# Reading an antibody interface with a DUF1893 protein

The starting design is an antibody Fv set against a helix and a neighbouring strand of a DUF1893 domain-containing protein from Haliovirga abyssi. All structures and binding verdicts here are computed, not measured.

Target: MQDTMRILKNNEIIFRSRKKWIYPLFDAEIFIEKFNLNTEEIEIEDKIIGKAAAAFIIKMNVKKIYAHLLSELAKELLEKYNIEYKYDKIVKRINCKTEELFNKEDDVEKIVKILKERVKEN

Starting design: VH: EVQLQQPGPVLVKPGASVRMSCKASGYTIISHYMNWVKQSHGKSLEWIGIIGFIGGFNKYNQKFKGKATLTVDTSSSTAYMELNSLTSEDSAVYYCTRLDIDVPFIDEKSYWGQGTSVTVSS VL: DVVLTQTPLSLPVNIGDQASISCKSTKSLLSKNGRNLLDWYLQKPGQSPQLLIYLASTRASGVPDRFSGSGSGTDFTLKISRVEAEDLGVYYCFQSLGDPTFGSGTKLEIK

Predicted complex (target, then binder):
């Protein structure tokens, strides 16, 4: 199985996950907290970054991302917060419920709050 | 089956150094982290530090900075710990282990070596 | 740094008794995403420690359901509903929110 998400520092992998959806980013948040990582010195690489993932990354104060697949909704949010990004492919929308739910929501704090509530439900 | 193999007991003189190994086997996916823990006779457990097999990541308990040095050999799946300037206070059992501080939930279980007993005696 | 204080230090029991062990932390162990980073280990005589409970209340793989963990923030409890001979040993709580630390240990032993 391939990694779905990684954290890189100085181009070296320091964290990896194979979990799906937003769960790798939740684990990454714990990892960053446990090791008191400087989030301005790391990059998040993810297979798929939609608007929900972008909001969560912004809330984590991570400044640099690489998406294999990026949505235009995520790109707009990342640009609004001056996040350095690159991607292999871009699409208008990612086909998932959270992309639809947050289509018109740009408040990062609100998006993250809703995501955390949904994780608690399962 | 996952195994962490550590060498048997060692007897060393004060002021010397000792280097002990922890060979990991039985993984289908290599753990990228190894923790080291000290247990003095009849006392609690003390975390020494963590090291990643890839990416050069490491972190030490402040108490053990300058005392312990952690290294890895990724090609042989072996972690090493060196203790320098040994005193009687360094006499203990030293474990290598996969603790929950790596990234929780890879396999919902911890793995511990059997421990290497170090005795510092004149 | 975070200090974990366990009570009691020694817990004499008869086989079949219930047992309860407390772990108190000088700092909240509740992470930003709502998880309590408090684990419980058992070290049986002559053995390496083994994980019993992680994230305060989740049993590790293969751990019998007579073991249960509870608590949040700074106060945590491990309970054994019916002690068996194989449960004897030293119990440690462990936190990993900051620099990892172990509790002082609680020796579960026969009266």
């Amino acid at each position: 199985m391939q990694d779905t998400m990684r954290i890189l520092k100085n181009n070296e992998i320091i964290f990896r996950s194979r979990k799906k959806w937003i769960y790798p980013l939740f684990d990454a948040e714990i990892f960053i907290e446990k090791f008191n990582l400087n989030t301005e010195e790391i990059e998040i690489e993810d297979k798929i970054i939609g608007k929900a993932a972008a909001a969560f990354i912004i809330k984590m104060n991570v400044k640099k991302i690489y998406a294999h697949l990026l949505s235009e909704l995520a790109k707009e949010l990342l640009e609004k917060y001056n996040i350095e990004y690159k991607y292999d492919k871009i699409v208008k929308r990612i086909n998932c419920k959270t992309e639809e739910l947050f289509n018109k929501e740009d408040d990062v704090e609100k998006i993250v709050k809703i995501l955390k509530e949904r994780v608690k439900e399962n | 089956e996952v195994q962490l193999q550590q060498p048997g007991p060692v007897l060393v003189k004060p002021g010397a150094s000792v280097r002990m190994s922890c060979k990991a086997s039985g993984y289908t996916i290599i753990s990228h982290y190894m923790n080291w823990v000290k247990q003095s006779h009849g006392k609690s457990l003390e975390w020494i530090g963590i090291i990643g097999f890839i990416g050069g990541f490491n972190k030490y308990n402040q108490k053990f900075k300058g005392k312990a040095t952690l290294t890895v050999d990724t090609s042989s799946s072996t972690a090493y710990m060196e203790l320098n300037s040994l005193t009687s206070e360094d006499s203990a059992v030293y474990y290598c282990t996969r603790l929950d501080i790596d990234v929780p939930f890879i396999d919902e279980k911890s793995y511990w070596g059997q421990g290497t007993s170090v005795t510092v005696s004149s | 740094d975070v200090v974990l204080t366990q009570t009691p230090l020694s817990l004499p029991v008869n086989i079949g008794d219930q047992a309860s062990i407390s772990c108190k932390s000088t700092k909240s162990l509740l992470s930003k995403n709502g998880r309590n980073l408090l684990d419980w280990y058992l070290q049986k005589p002559g053995q390496s420690p083994q994980l019993l409970i992680y994230l305060a209340s989740t049993r590790a793989s293969g751990v019998p359901d007579r073991f249960s963990g509870s608590g949040s923030g700074t106060d945590f409890t491990l309970k054994i509903s019916r002690v068996e001979a194989e449960d004897l040993g030293v119990y440690y709580c462990f936190q990993s929110l900051g620099d990892p630390t172990f509790g002082s240990g609680t020796k579960l032993e026969i009266k």

Numbering is sequential along each chain, and antibody residues are marked heavy or light. Heavy Y33 and F57 meet target I14 on the strand and F31 on the helix, while heavy I50, F57 and K59 gather around target F35. The light chain lies along the helix at target F26, I30, E33 and K34. Each candidate is compared with the baseline, the best design so far.

## The heavy loops and light CDR-L1

Problem: Heavy I54 grazes target I13 and R16, and light R35 grazes target I30. What follows from heavy I54A with light R35F?

Solution: The pair is predicted to bind better and becomes the baseline. Heavy A54 still brushes target R16, and light F35 rests against target F26. Heavy F105 gains a backbone hydrogen bond to target K19, while heavy V103 leaves target F15. The aromatic pairing may help, but neither mutation is tested alone.

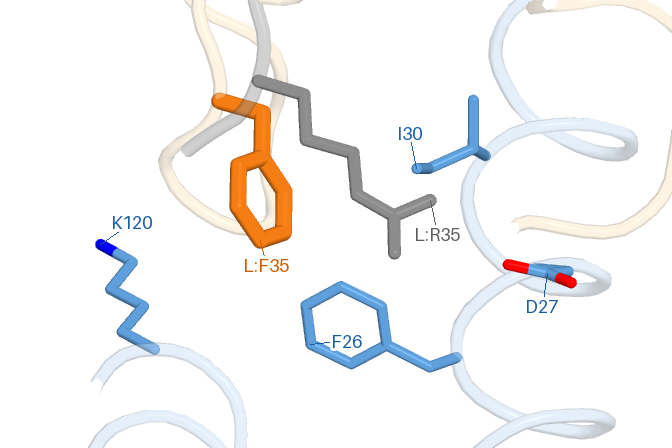
Light R35F near target F26, I30 and K120, with the old side chain gray, the new one orange and target residues blue. In every panel, a dashed line is a polar contact in that particular model; only those that persist from model to model count as bonds in the text.

Problem: Heavy Y33 hydrogen-bonds to the target I14 backbone and touches target F31; heavy F105 lies against target K19 and bonds to it through backbone. How does heavy Y33V with F105R fare?

Solution: It scores far below the baseline, with no reliable pose. Two aromatic rings go at once, so the blame cannot be divided.

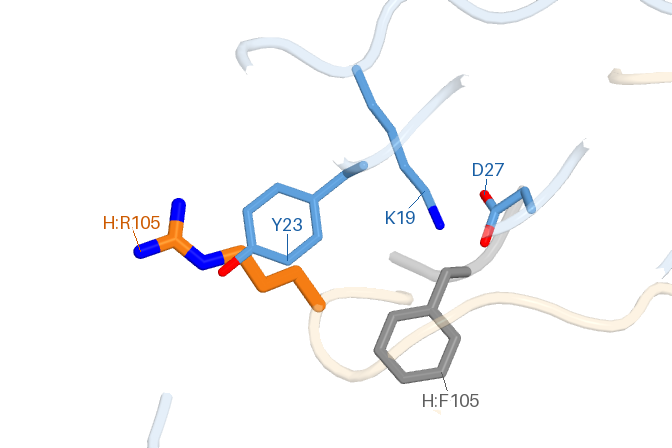
Heavy F105R, laid onto the earlier pose, near target K19, Y23 and D27.

Problem: With the same contacts at stake, what about heavy Y33D with F105Y?

Solution: The predicted effect is strongly negative, and the placement is uncertain. Aspartate would put a charge beside hydrophobic target F31, though either mutation could contribute.

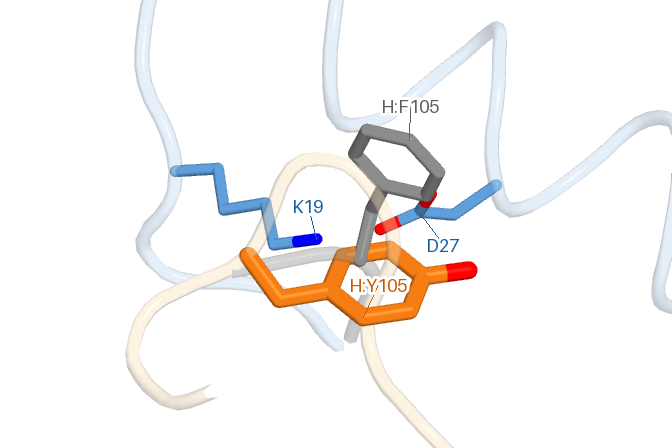
Heavy F105Y, laid onto the earlier pose, near target K19 and D27.

Problem: Light S31 only skims target E33. Does light S31G matter?

Solution: The prediction hardly moves, and the baseline stays. Glycine skims the same residue, suggesting the hydroxyl adds little. Heavy P104 and F105 pick up target I30 and F26, respectively, without evident benefit.

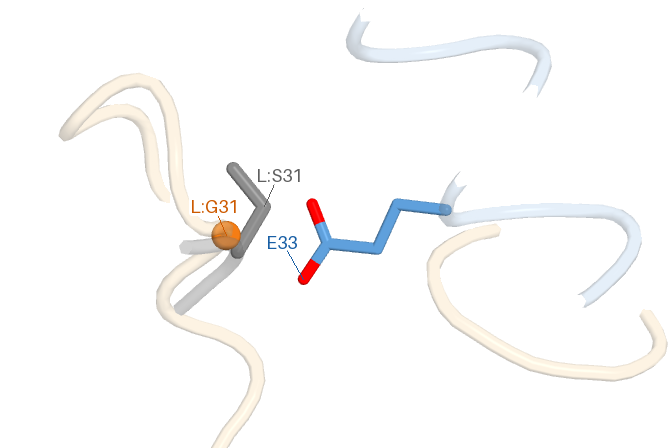
Light S31G beside target E33.

Problem: Heavy D102, in CDR-H3, has no lasting hold on the target. What does heavy D102I do?

Solution: It scores level with the baseline and is not kept. Isoleucine reaches target F15, D27 and F31, so added contact alone need not improve a design.

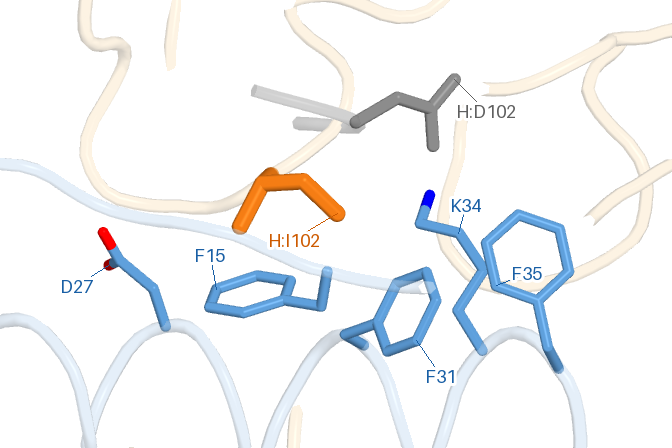
Heavy D102I near target F15, D27 and F31.

Problem: Heavy F57, in CDR-H2, nestles against target I14, F31 and F35; heavy S110 makes no consistent contact. How does heavy F57Y with S110M compare?

Solution: This candidate is predicted to bind worse and lacks a dependable pose. A hydroxyl may suit that hydrophobic patch poorly, but the pair does not isolate it.

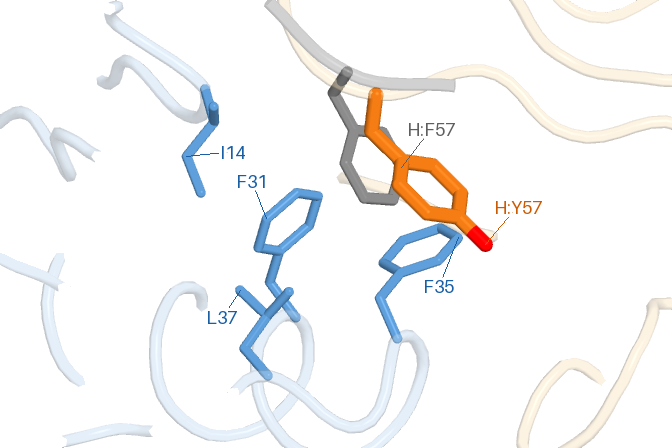
Heavy F57Y near target I14, F31 and F35.

Problem: Heavy P104 makes a backbone hydrogen bond with target K19, and light S31 skims target E33. What comes of heavy P104T with light S31K?

Solution: By the model, binding is much less likely, and no pose is trustworthy. Losing proline could loosen CDR-H3, or lysine could crowd CDR-L1.

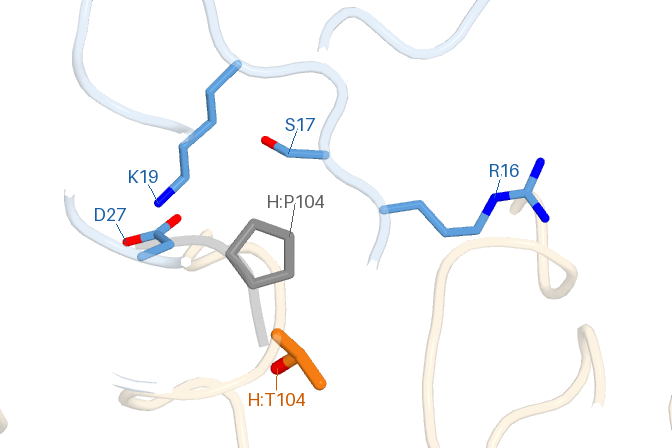
Heavy P104T near target R16, K19 and D27.

## Around the target helix

Problem: Light G98, in CDR-L3, makes glancing contact with target K34. What is the effect of light G98R?

Solution: The predicted effect is positive, and this becomes the baseline. Arginine lies against target N36, heavy F53 gains target I13, and light N33 bonds to the target F26 backbone. The long side chain plausibly reaches surface that glycine cannot.

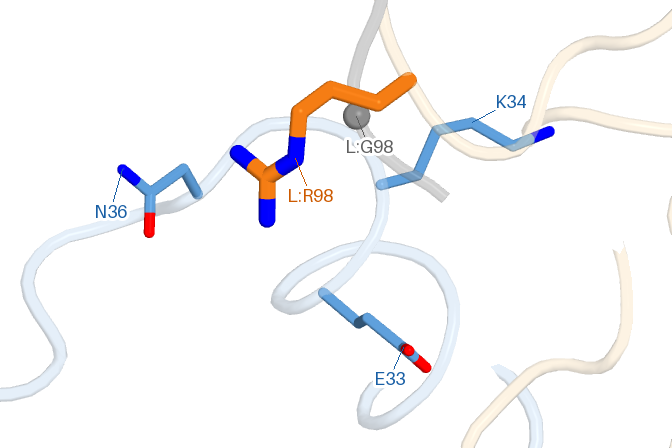
Light G98R near target E33, K34 and N36.

Problem: Heavy F105 now touches target D27 and I30, keeping its backbone bond to target K19. How does heavy F105Y fare alone?

Solution: It scores below the baseline. Tyrosine merely brushes target K19, and light N33 loses a hydrogen bond to target E29, although light K32 gains one to target K116. The hydroxyl may keep the ring from settling against the helix.

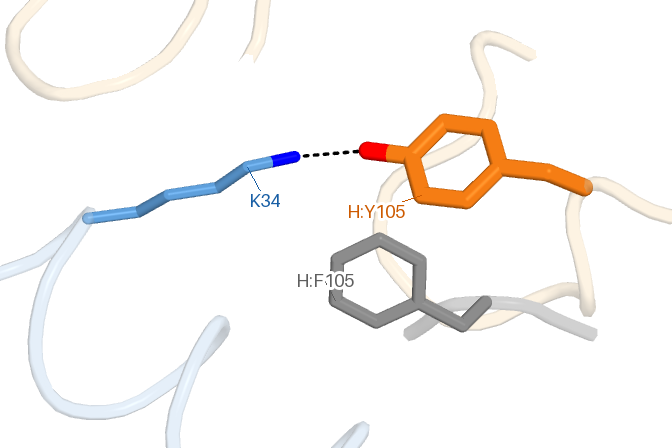
Heavy F105Y near target K34, with the old binder laid onto the new pose.

Problem: Light K32 lies against target E33 and forms a backbone hydrogen bond with it. What happens with light K32S?

Solution: Predicted binding is about the same, so the baseline stands. Serine keeps the backbone bond and adds another hydrogen bond to target E33, suggesting the positive charge is dispensable.

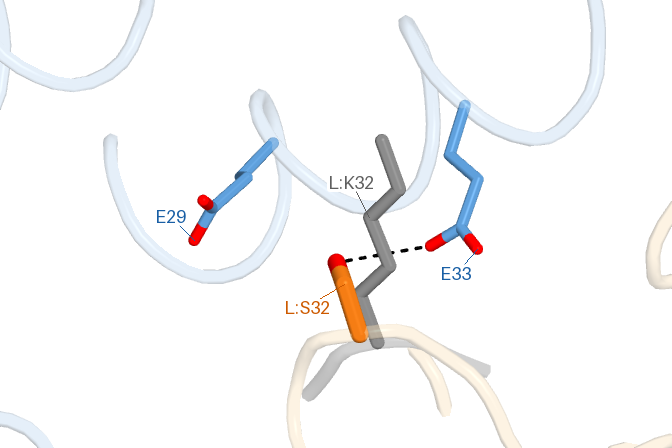
Light K32S near target E29 and E33.

## Between helix and strand, and the flanking loops

Problem: Heavy F57 spans target I14, F31 and F35. What does heavy F57Y do by itself?

Solution: It is predicted to bind far worse. Tyrosine retains only target F35, and heavy F53 loses target I13, I14 and R16, despite new contacts elsewhere. Burying a hydroxyl is probably costly here, displacing the loop.

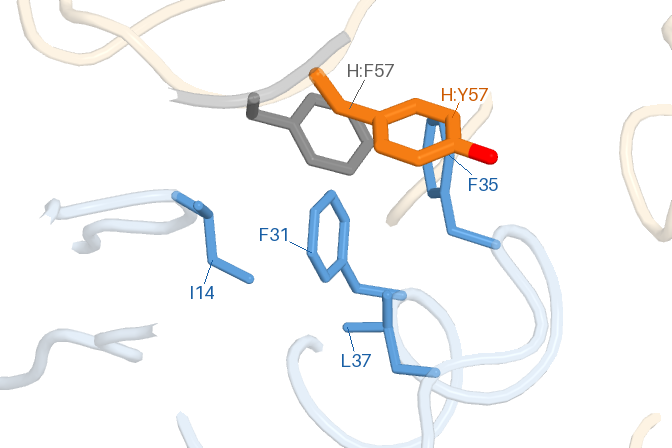
Heavy F57Y beside target I14, F31, F35 and L37.

Problem: Heavy P104 now just grazes target D27. What if heavy P104D accompanies F57Y, at the same hydrophobic patch?

Solution: The candidate scores far below the baseline, without a credible pose. Heavy F57Y alone could account for that, leaving the aspartate's role unknown.

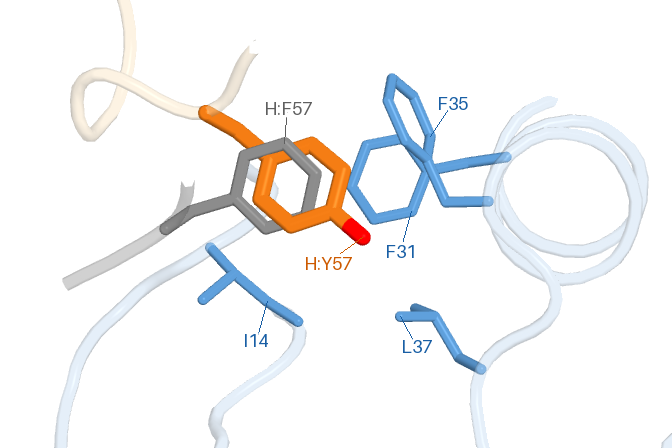
Heavy F57Y near target I14, F31 and F35.

Problem: Light S31 skims target I30 and E33, and light L97 leans on target E33. How does light S31K with L97M compare?

Solution: The model finds binding much less likely and cannot place the antibody reliably. Both candidates carrying light S31K fare badly, which casts suspicion on lysine without isolating it.

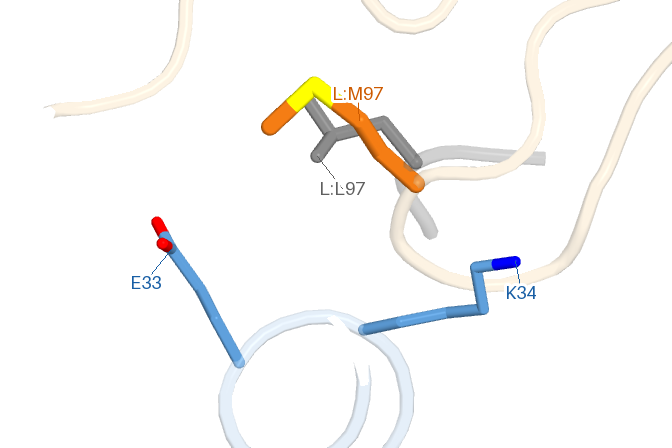
Light L97M near target E33 and K34.

Problem: Heavy F57 contacts target I14, F31 and F35, while heavy V103 has no regular partner. What follows from heavy F57W with V103D?

Solution: A large negative effect is predicted, with no settled pose. Tryptophan may be too bulky, or aspartate may disturb CDR-H3.

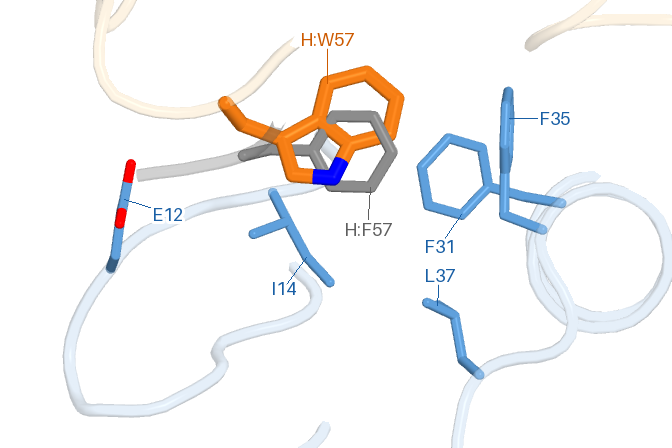
Heavy F57W near target I14, F31 and F35.

Problem: Heavy Y33 links the target I14 backbone with target F31. How does heavy Y33V fare alone?

Solution: Predicted binding is far worse, and the pose is unreliable. Valine, like the earlier aspartate, is short and has no ring, so it probably cannot bridge strand and helix.

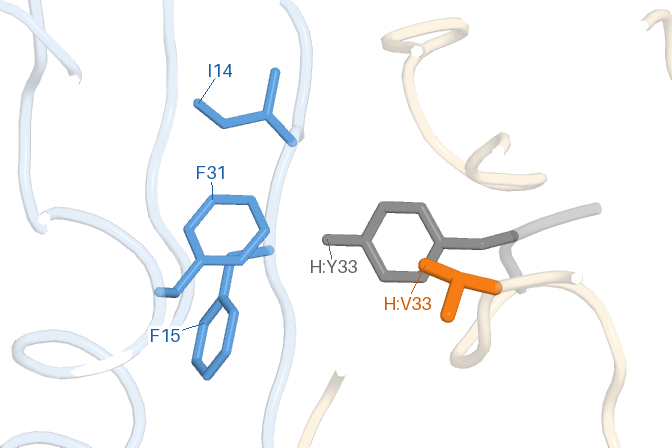
Heavy Y33V near target I14, F15 and F31.

## The rims of the interface

Problem: Heavy S31, in CDR-H1, hydrogen-bonds to target R16. What does heavy S31Y change?

Solution: It is predicted to bind better and becomes the baseline. Tyrosine hydrogen-bonds to target D3 and lies across D3, R16, S17 and R18. Heavy I30 gains target R16 and light K32 bonds to target K116, while heavy F53 loses its strand contacts. This polar rim seems to suit a broad ring with a hydroxyl.

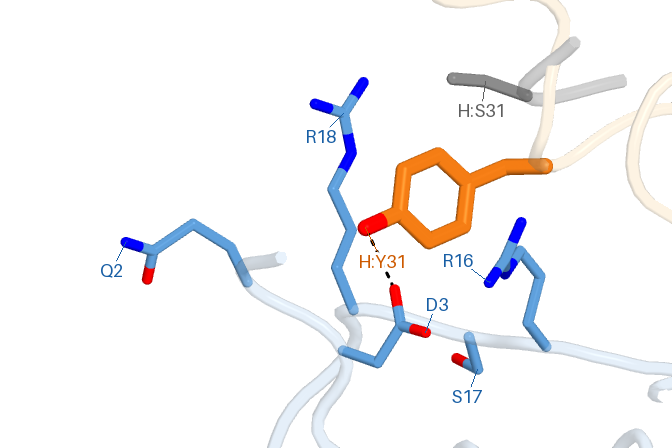
Heavy S31Y near target D3, R16, S17 and R18, with the old binder laid onto the new pose.

Problem: Light N33 touches target F26, E29 and I30, and hydrogen-bonds to target E29, K116 and the F26 backbone. What about light N33Q?

Solution: The predicted effect is neutral, and the baseline is retained. Glutamine keeps the packing and the target E29 bond, trading the other two for a backbone bond to target K120. Either amide apparently serves.

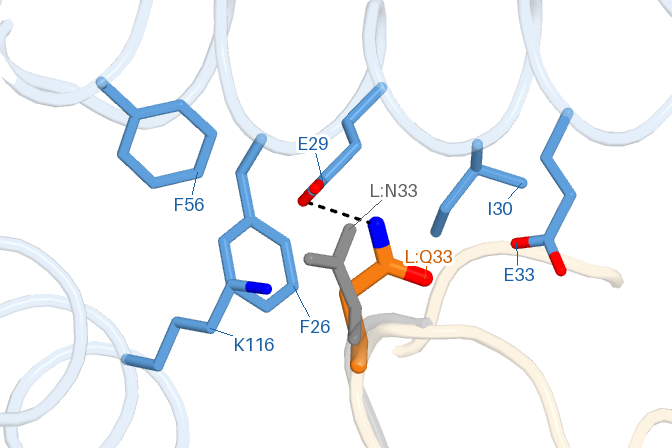
Light N33Q near target F26, E29, I30 and K116.

## What the target wants

The best design carries heavy S31Y and I54A with light R35F and G98R. It is predicted to bind far better than the start, with a confidently modelled interface.

Final design: VH: EVQLQQPGPVLVKPGASVRMSCKASGYTIIYHYMNWVKQSHGKSLEWIGIIGFAGGFNKYNQKFKGKATLTVDTSSSTAYMELNSLTSEDSAVYYCTRLDIDVPFIDEKSYWGQGTSVTVSS VL: DVVLTQTPLSLPVNIGDQASISCKSTKSLLSKNGFNLLDWYLQKPGQSPQLLIYLASTRASGVPDRFSGSGSGTDFTLKISRVEAEDLGVYYCFQSLRDPTFGSGTKLEIK

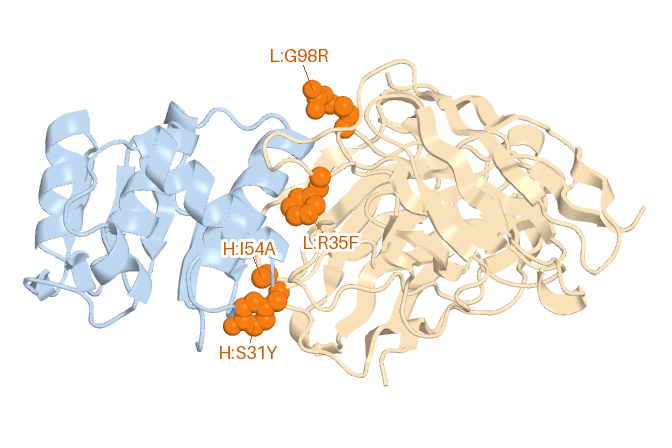
The final complex, target pale blue and binder pale orange, with side chains that differ from the start as orange spheres.

The predictions favor an aromatic core: tyrosine at heavy 33, bonding to the target I14 backbone, and phenylalanine at heavy 57, covering target I14, F31 and F35. Phenylalanine is also preferred at heavy 105, which ends up against target Y23 and V119.

Around that core, they favor tyrosine at heavy 31 for target D3 and R16 to R18, and arginine at light 98, although its target N36 contact is not among the final design's main ones. Light F35 against target F26 and heavy A54 are supported only as a pair. Light 32 accepts lysine or serine, and light 33 either amide.

The predictions argue against shortening heavy Y33 or adding a hydroxyl to heavy F57 or F105. Tryptophan at heavy 57, lysine at light 31 and replacements for heavy P104 also warrant caution, though each appears only alongside another mutation.